The surface this antibody covers on DsrE, a bacterial sulfur reduction protein, is made of helices and the loops and short stretches of strand beside them. Lysines and glutamates are plentiful there, interspersed with leucine, alanine and other nonpolar residues.

Target sequence: MEYPEFLLTLTAHERDSNNVTIAFTMGMKGAQKGYKTELILLSDGVHLAKKGYAETIDIGAPFKPMAELLPAFLEAGGTLKVCGNCMEHNGVKEEDLVEEAEIVSADYVVDAVMNSKRSLQLN

Starting antibody Fv: VH: QVQLVQSGAEVKKPGSSVKVSCKASGGTFSKSNISWVRQAPGQGLEYLGEVFNGDDGTNYNKKFKGRVTITADKSTSTAYMELSSLRSEDTAVYYCARTDVTYRNRNGGKFYWGQGTMVTVSS VL: DVVMTQSPLSLPVTLGQPASISCRSSQSFPEKIARYTLNWFQQRPGQSPRRLIYKLSRRDSGVPDRFSGSGSGTDFTLKISRVEAEDVGVYYCMQKRWRPYTFGQGTKLEIK

In silico complex, binder last:
């Protein structure tokens, strides 16, 4: 099993658009620097993986809007993962997700935390 | 329609540096990444690094760490690759390649190659 | 670094016959992951490379439908259903999952 070097976890969605923006900005930068970078959406954060959802988040300059950050994160090599139980709890269905999102278990999340080199948790 | 035009062929002595330019026309430069790839005579393709034109990000293949510098000038839509401490084994055609960053579709954007720049290192 | 290993390195083919090029990765790319990472390039003699296949199996603009890509895990394949004279050149697989991006050694396709 291959685990990330730089792990981000994010529990917030629109309730804290600053932390959403920071998570994806740091994830993008980590991937650009060549770290194996992964962002796991937990709790309310699972909504961000829905098609069309994250694009509405824009906290303003000097930060990029999520409509730009999400594709930049993915193109830089960032990996997007979503907690399956959190999806169920929030009524998010697999068919709602962006193509790049991967559904993961709680067991995986624990393993990713324990096997990553460093992590940044944003709420 | 995007076009990438590279600077002309160069002949260099061992120990010197070369700086190759790559001018992009068409599209939105700030929504693209420029990567650099070389091909020694009769050999395959080798990635050198990348500039992320949406910000100041860069990535370098650590094989070339300390010898490669990749930059971009957003005002002229031009990327540059400088290789220092040249050796005869650096003789190659150097290509720039552009990837457009597309929303929610990693690696789904258009992909363009420059015409190549021959760099010959000889004593 | 992810190592991409192509076979065969030389591929003489009779016009009109199928051709198949293998690419093996040192790391596993399950199909869902491979759909975002696996590319194929063609370099005709004396030309810059051009992208043929991206996202594992999608043909780039202007690429004939006789070209197809597939695979998962560590094994990936580019197929040409009926080789034409214009197909002469060197074919490279490339992974874009992890930096540095890495290419296979190339497969030189020639007409017998």
């Amino acid at each position: 099993m291959e685990y990330p070097e730089f792990l981000l976890t994010l529990t917030a969605h629109e309730r804290d658009s600053n932390n959403v923006t920071i998570a994806f900005t740091m994830g993008m930068k980590g991937a650009q620097k060549g770290y194996k970078t992964e962002l796991i959406l937990l709790s309310d954060g699972v909504h961000l993986a829905k098609k069309g959802y994250a694009e509405t988040i824009d906290i303003g300059a000097p930060f990029k809007p999520m409509a730009e950050l999400l594709p930049a994160f993915l193109e830089a090599g960032g990996t997007l993962k979503v907690c399956g139980n959190c999806m169920e709890h929030n009524g998010v269905k697999e068919e709602d997700l962006v193509e790049e999102a991967e559904i993961v278990s709680a067991d995986y999340v624990v393993d990713a935390v324990m096997n990553s080199k460093r992590s940044l948790q944003l709420n | 329609q995007v076009q990438l035009v590279q600077s002309g062929a160069e002949v260099k002595k061992p120990g010197s540096s070369v700086k190759v330019s790559c001018k992009a026309s068409g599209g939105t430069f700030s929504k693209s990444n420029i990567s650099w790839v070389r091909q020694a005579p009769g050999q395959g393709l080798e990635y050198l690094g990348e500039v992320f034109n949406g910000d100041d990000g860069t990535n370098y293949n650590k094989k070339f760490k300390g010898r490669v510098t990749i930059t971009a000038d957003k005002s002229t839509s031009t990327a540059y690759m400088e290789l220092s401490s040249l050796r005869s084994e650096d003789t190659a055609v150097y290509y720039c390649a552009r990837t457009d960053v597309t929303y929610r579709n990693r690696n789904g954007g258009k992909f363009y190659w420059g015409q190549g720049t021959m760099v010959t290192v000889s004593s | 670094d992810v190592v991409m290993t192509q076979s065969p390195l030389s591929l003489p083919v009779t016009l009109g016959q199928p051709a198949s090029i293998s690419c093996r990765s040192s790391q596993s790319f399950p199909e869902k992951i491979a759909r975002y990472t696996l590319n194929w390039f063609q370099q005709r003699p004396g030309q810059s490379p051009r992208r043929l296949i991206y996202k594992l199996s999608r043909r780039d603009s202007g690429v004939p439908d006789r070209f197809s890509g597939s695979g998962s895990g560590t094994d990936f394949t580019l197929k040409i259903s009926r080789v034409e004279a214009e197909d002469v050149g060197v074919y490279y697989c490339m992974q874009k999952r992890w930096r540095p991006y890495t290419f296979g050694q190339g497969t030189k396709l020639e007409i017998k």

All structures and binding outcomes here are computed predictions, and none has been measured. Antibody residues carry H: for the heavy chain or L: for the light, target residues have no prefix, and numbering runs sequentially along each chain. Each candidate is built on the current lead and compared with it, beginning with the starting design.

## A pair of leucines

What happens with H:N107L/L:Y36L, in CDR-H3 and CDR-L1? The candidate comes out far ahead in the prediction and becomes the current lead. H:107 trades a backbone hydrogen bond to E75 for packing against L74, while L:36 stays against E99 and E100 but loses its hydrogen bond to the E99 backbone. Burying leucine against leucine plausibly helps, though either mutation could be responsible.

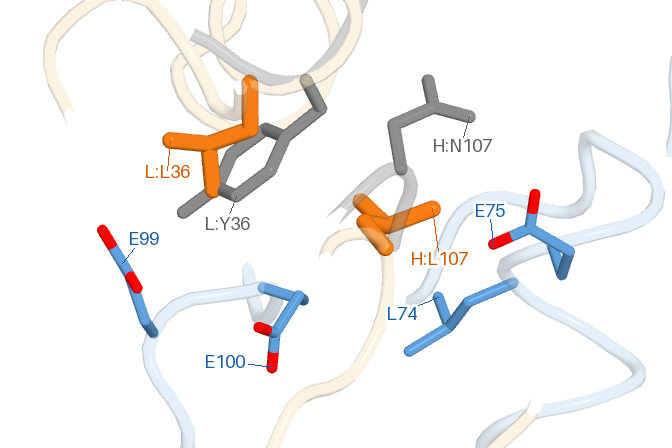
L:Y36L and H:N107L near L74, E75, E99 and E100, with old side chains gray, new ones orange and target residues blue. Only one of the repeated predictions is pictured each time, with dashes for its possible hydrogen bonds; only those that persist from model to model count as bonds in the text.

## Isoleucine and arginine

How does the conservative pair H:L107I/L:K96R fare? It falls far behind in the prediction. H:107 still touches L74, and L:96 in CDR-L3 keeps its salt bridge with E75, so the direct contacts explain little. Elsewhere, H:V101 leaves A72 and L:E31 loses a salt bridge with K81.

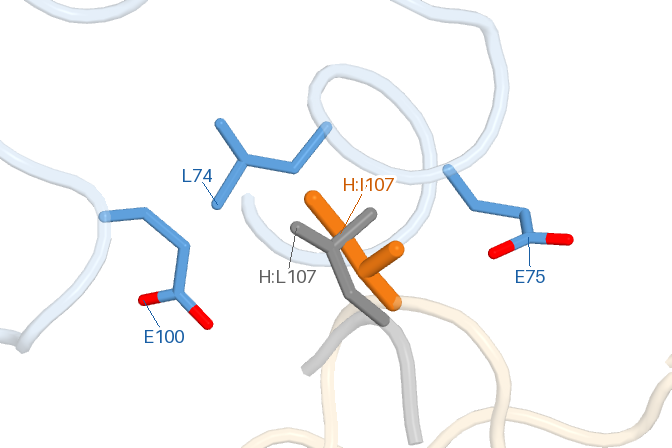
H:L107I beside L74, E75 and E100.

## Isoleucine by itself

And H:L107I alone? This too comes out far behind, so the isoleucine is enough to cause a large drop. It reaches E100 as well as L74, yet the same contacts with A72 and K81 disappear. Isoleucine branches closer to the backbone than leucine, which may change how the surrounding loops settle.

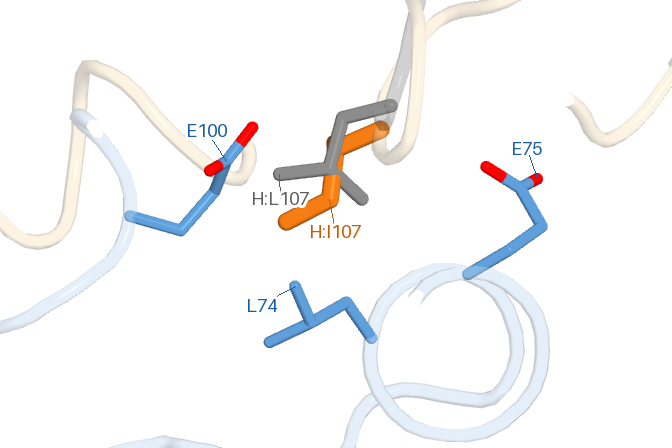
The single mutation H:L107I with L74, E75 and E100.

## A charge reversal

Does reversing a CDR-H3 charge with H:R104E matter? The prediction is about level, and the current lead stays. A salt bridge with E55 gives way to two negative charges close together. That might sound costly, but water may screen these charges enough that the pairing contributes little.

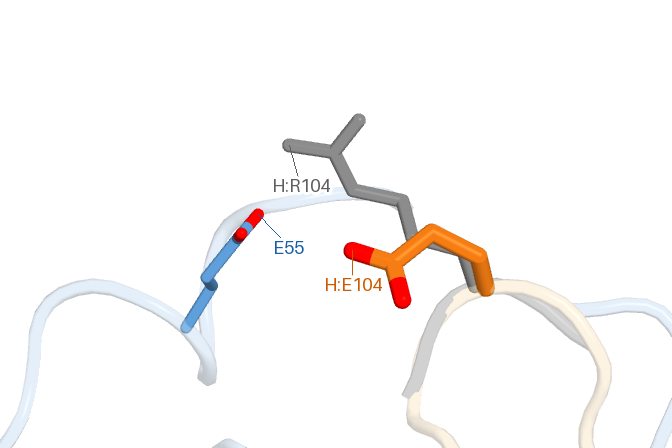
H:R104E next to E55.

## A longer acid, a smaller ring

What about H:D55E/L:W98Y, in CDR-H2 and CDR-L3? The pair lands far behind. The longer acid keeps its contacts with M28, K29 and Q32 but loses the salt bridge to K64. At L:98, tyrosine rests on K36, whereas tryptophan lay against E2 and hydrogen-bonded to it. H:Y103 also lets go of G52, and the cost cannot be assigned to either mutation.

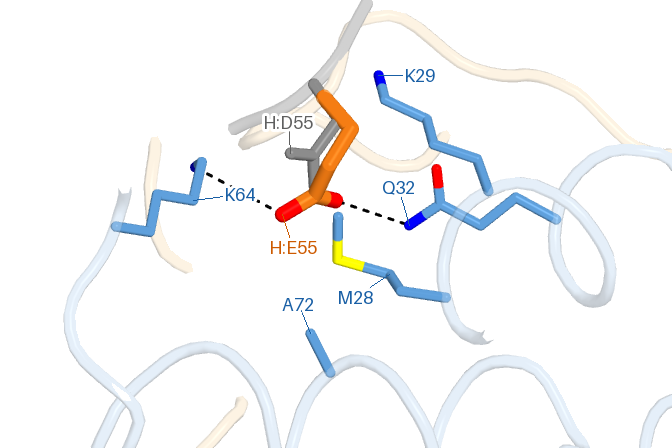
H:D55E among M28, K29, Q32, K64 and A72.

## A side chain at H:54

What does H:G54I do in CDR-H2? It comes out ahead in the prediction and is carried forward in the current lead. Glycine offered a backbone hydrogen bond to K64, while isoleucine lies against M28, K64 and E68. Lysine and glutamate have nonpolar stems beneath their charged tips, and together with methionine these probably make a good seat for a hydrophobic side chain.

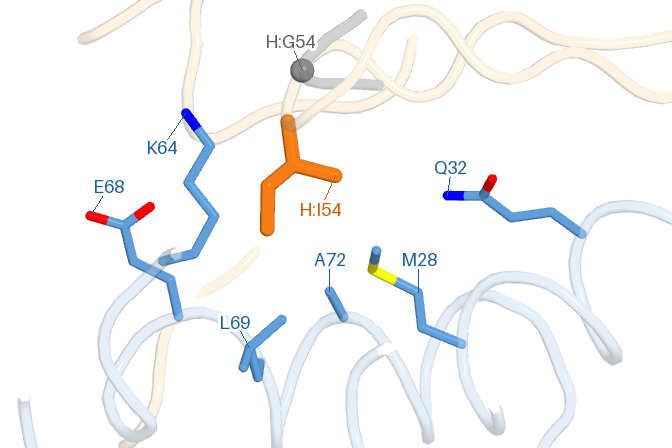
H:G54I with M28, K64, E68 and neighboring target residues.

## Two heavy-chain loops

Where does H:G57E/H:T102I, in CDR-H2 and CDR-H3, place? Far behind the current lead. The original glycine only grazes K29 and Q32, as the threonine does P71. The mutated antibody cannot be positioned reliably on the target, so there are no trustworthy new contacts to explain the result.

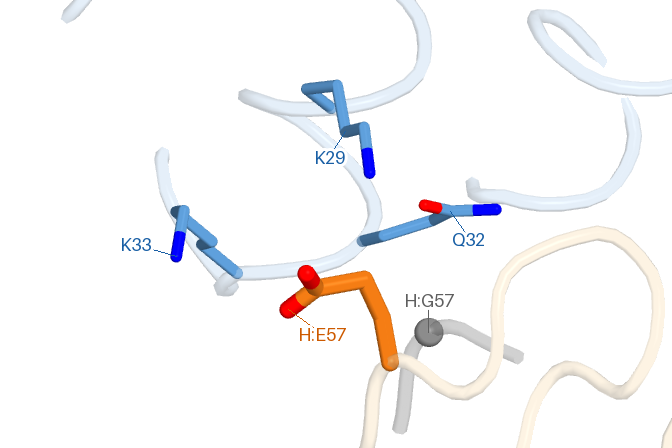
H:G57E with K29, Q32 and K33.

## Changes in bulk and charge

What follows from H:N59L/H:L107W/L:K32D/L:I33K? The prediction puts it far behind. H:59 in CDR-H2 loses its hydrogen bond to the Q32 backbone, and H:107 moves from L74 and E75 to V98 and E100. In CDR-L1, L:32 gives up hydrogen bonds to E99 and E102, and L:33 comes away from T79 and E100. Any of these losses could contribute.

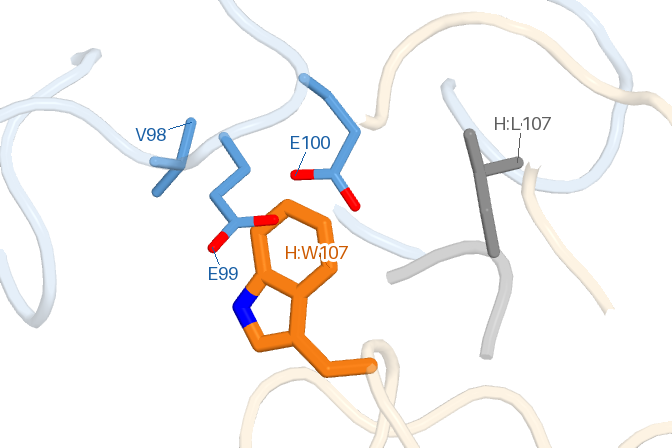
H:L107W near V98, E99 and E100, with the old binder laid onto the new pose.

## Mutations in four loops

How does H:K31S/H:F52Y/L:Q27R/L:R58T compare? It runs about even and is not kept. H:31 in CDR-H1 leaves E68, while tyrosine at H:52 sits on Q32 and A76 as phenylalanine did. L:27 gains a salt bridge with E2 as L:58 in CDR-L2 loses one with E99. These effects may cancel, or each may be small.

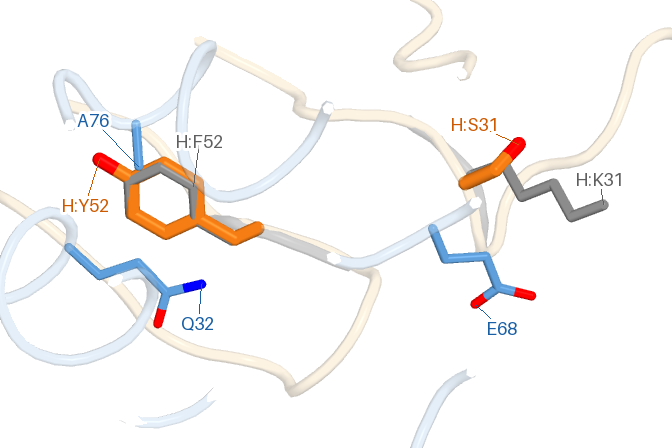
H:F52Y and H:K31S with Q32, E68 and A76.

## Basic residues of the light chain

What should we expect of L:K55R/L:R99W? This candidate trails far behind in the prediction. Arginine at L:55 in CDR-L2 preserves the salt bridges with E99 and E100. Tryptophan at L:99 in CDR-L3 loses the hydrogen bond to the A76 backbone and finds no lasting partner. That makes it the likelier cause, although neither mutation is tested alone.

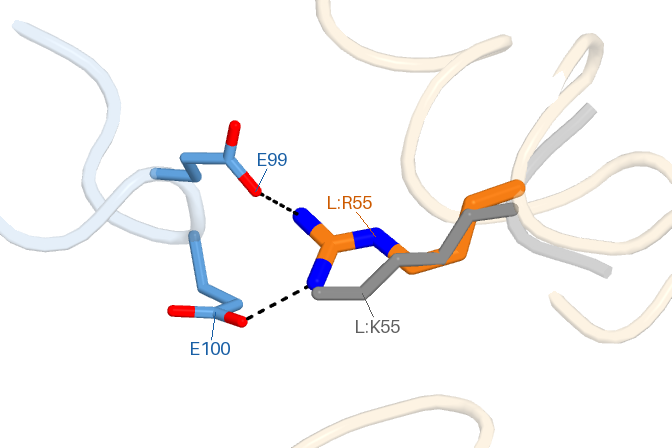
L:K55R facing E99 and E100.

## Across the heavy chain

Which way does H:K31S/H:I54L/H:G57D/H:R104W move the prediction? It drops far behind. H:31 loses E68, and leucine at H:54 keeps K64 and E68 but no longer reaches M28. Aspartate at H:57 gains a salt bridge with K29, while tryptophan at H:104 replaces the E55 salt bridge with packing on G52 and E55. H:Y103 loses its hold on G52, perhaps displaced by that large neighbor.

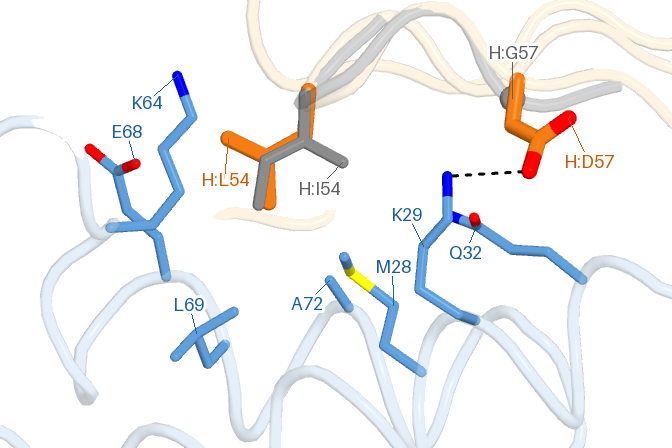
H:I54L and H:G57D with target residues including M28, K29, K64 and E68.

## A ring at H:54

What comes of H:I54F/H:L107I? The pair finishes far behind. Phenylalanine keeps the partners of H:I54 and adds L69 and A72, but H:107 loses its steady contact with L74 and E75. Since H:L107I was already costly alone, it could account for the result, which leaves the value of the ring unresolved.

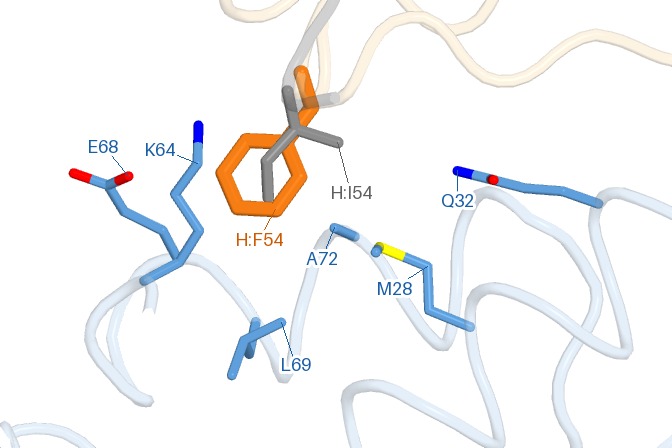
H:I54F among M28, Q32, K64, E68, L69 and A72.

## Redistributing aromatic residues

How about H:G57A/H:R106W/L:K32Y/L:W98H? It roughly ties with the current lead, which stays in place. Alanine at H:57 settles against Q32. Tryptophan at H:106 keeps V98 and E100 and gains L70, but gives up P71, L74 and the E100 salt bridge. Tyrosine at L:32 exchanges hydrogen bonds with E99 and E102 for others to the L80 and E100 backbones, and histidine at L:98 engages K36. Different contacts can evidently yield similar predicted binding.

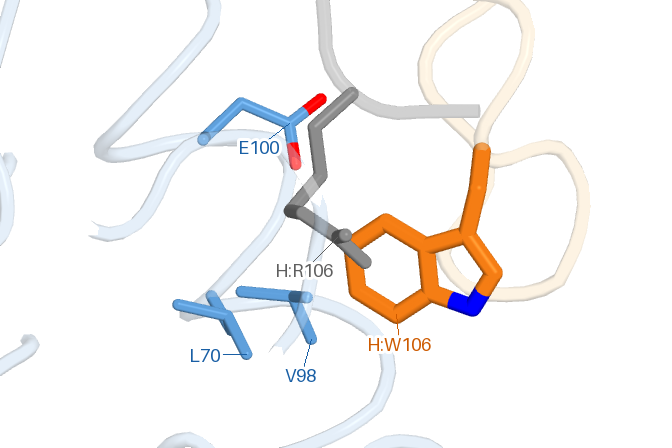
H:R106W near L70, V98 and E100, with the old binder superimposed on the new pose.

## An acid at H:59

What does H:N59E do by itself? It comes out far behind in the prediction. Asparagine hydrogen-bonds to the Q32 backbone, whereas glutamate merely rests against that residue. An amide can donate a hydrogen bond to a backbone carbonyl and a carboxylate cannot, so the likely cost is a lost bond and a poorly accommodated charge.

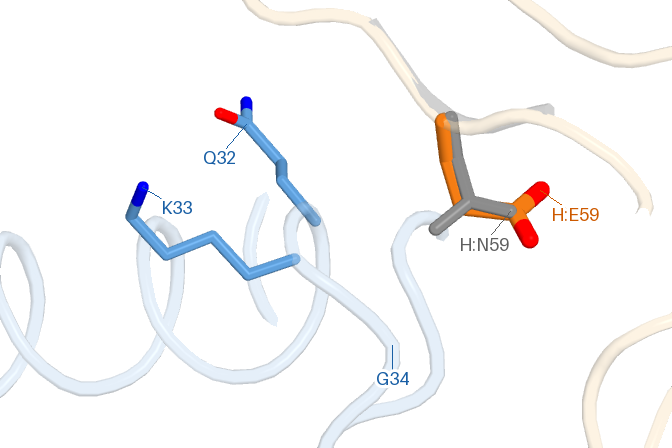
H:N59E beside Q32, K33 and G34.

## Tyrosine at H:104

Does H:R104Y change the picture? The prediction stays about level, and the mutation is not kept. Tyrosine lies against E55 and hydrogen-bonds to it in place of the salt bridge. With arginine, glutamate and tyrosine faring alike, this position seems to contribute little through its side chain.

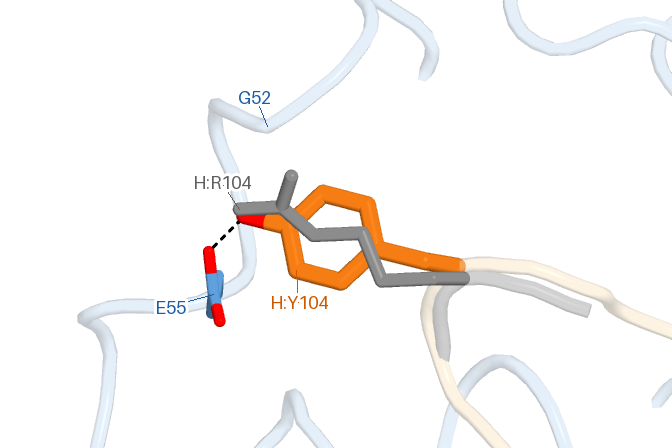
H:R104Y with G52 and E55.

## Redistributing arginines

Where does H:R104E/H:R106L/L:T37R/L:K96R end up? Ahead in the prediction, and all four mutations pass into the current lead. Leucine at H:106 loses the E100 salt bridge but keeps packing with P71, L74, V98 and E100, and adds L70. L:37, previously without a steady partner, now hydrogen-bonds to the backbones of L74 and G78. L:96 still pairs with E75, and H:104 again puts an acid near E55, a change that was neutral alone. Leucine on a largely nonpolar patch and arginine reaching the backbone are plausible sources of the gain, but neither is isolated.

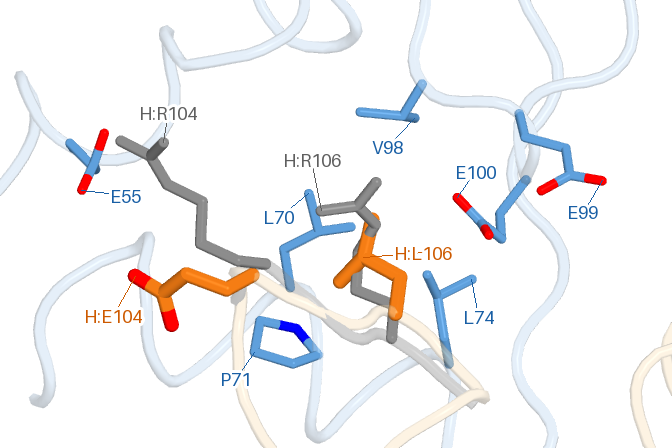
H:R106L and H:R104E with target residues including E55, L70, P71, L74 and V98.

## Polar and aromatic swaps

What is the effect of H:K31N/L:I33S/L:L38F/L:R97Y? The candidate comes out about even, so the current lead stands. H:31 now only brushes E68, and L:38 has no steady target contact before or after. Serine at L:33 loses T79, E100 and A101 but adds a side-chain hydrogen bond to E102, while L:97 shifts from T79 to K36. The new contacts may offset those lost.

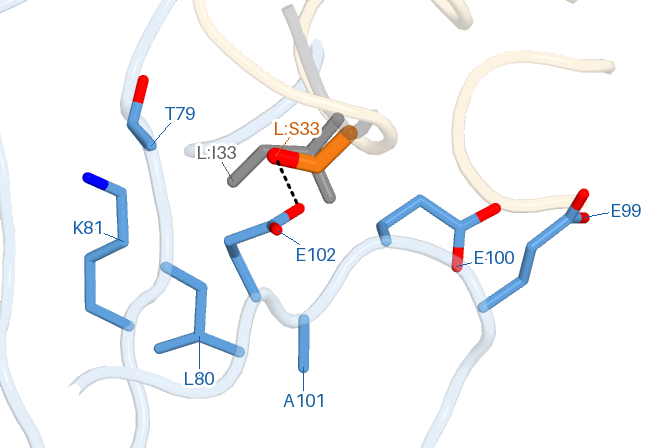
L:I33S with target residues including T79, E100, A101 and E102.

## What this surface wants

The best design of the series carries H:G54I/H:R104E/H:R106L/H:N107L/L:Y36L/L:T37R/L:K96R. It comes out far ahead of the start in the prediction, with a confidently modelled interface.

Final sequence: VH: QVQLVQSGAEVKKPGSSVKVSCKASGGTFSKSNISWVRQAPGQGLEYLGEVFNIDDGTNYNKKFKGRVTITADKSTSTAYMELSSLRSEDTAVYYCARTDVTYENLLGGKFYWGQGTMVTVSS VL: DVVMTQSPLSLPVTLGQPASISCRSSQSFPEKIARLRLNWFQQRPGQSPRRLIYKLSRRDSGVPDRFSGSGSGTDFTLKISRVEAEDVGVYYCMQRRWRPYTFGQGTKLEIK

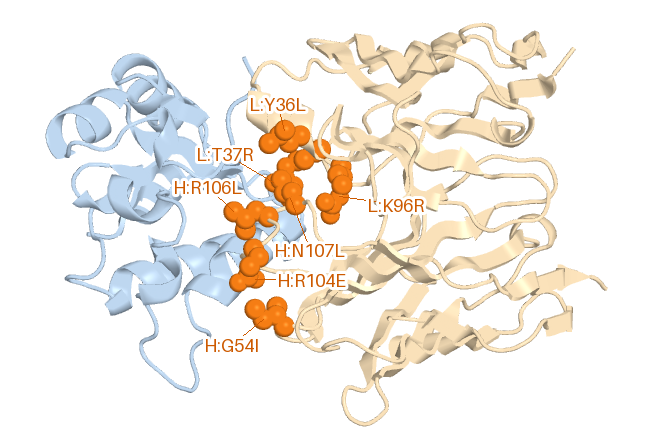
The whole final complex, with the target pale blue, the binder pale orange and side chains that differ from the start as orange spheres.

The predictions favor nonpolar side chains of the right shape against the target's helices. The clearest evidence is for isoleucine at H:54, against M28, K64 and E68, and for leucine over isoleucine at H:107, against L74. In the best design, H:V101, H:Y103 and H:L106 extend this packing around P71, and L:L36 lies against E99 and E100.

Around that packing, the favored design offers hydrogen-bond donors to the target backbone: H:N59 to Q32, L:R37 to L74 and G78, and L:R99 to A76. Basic residues at L:55, L:58 and L:96 meet the acids E99, E100 and E75, while H:D55 pairs with K29. H:104 is permissive, accepting either charge or a tyrosine.

The predictions argue most directly against isoleucine at H:107 and glutamate at H:59. Acids at H:57, glutamate at H:55 and tryptophan at H:107 or L:99 also deserve caution, though they fall behind only in combination with other mutations.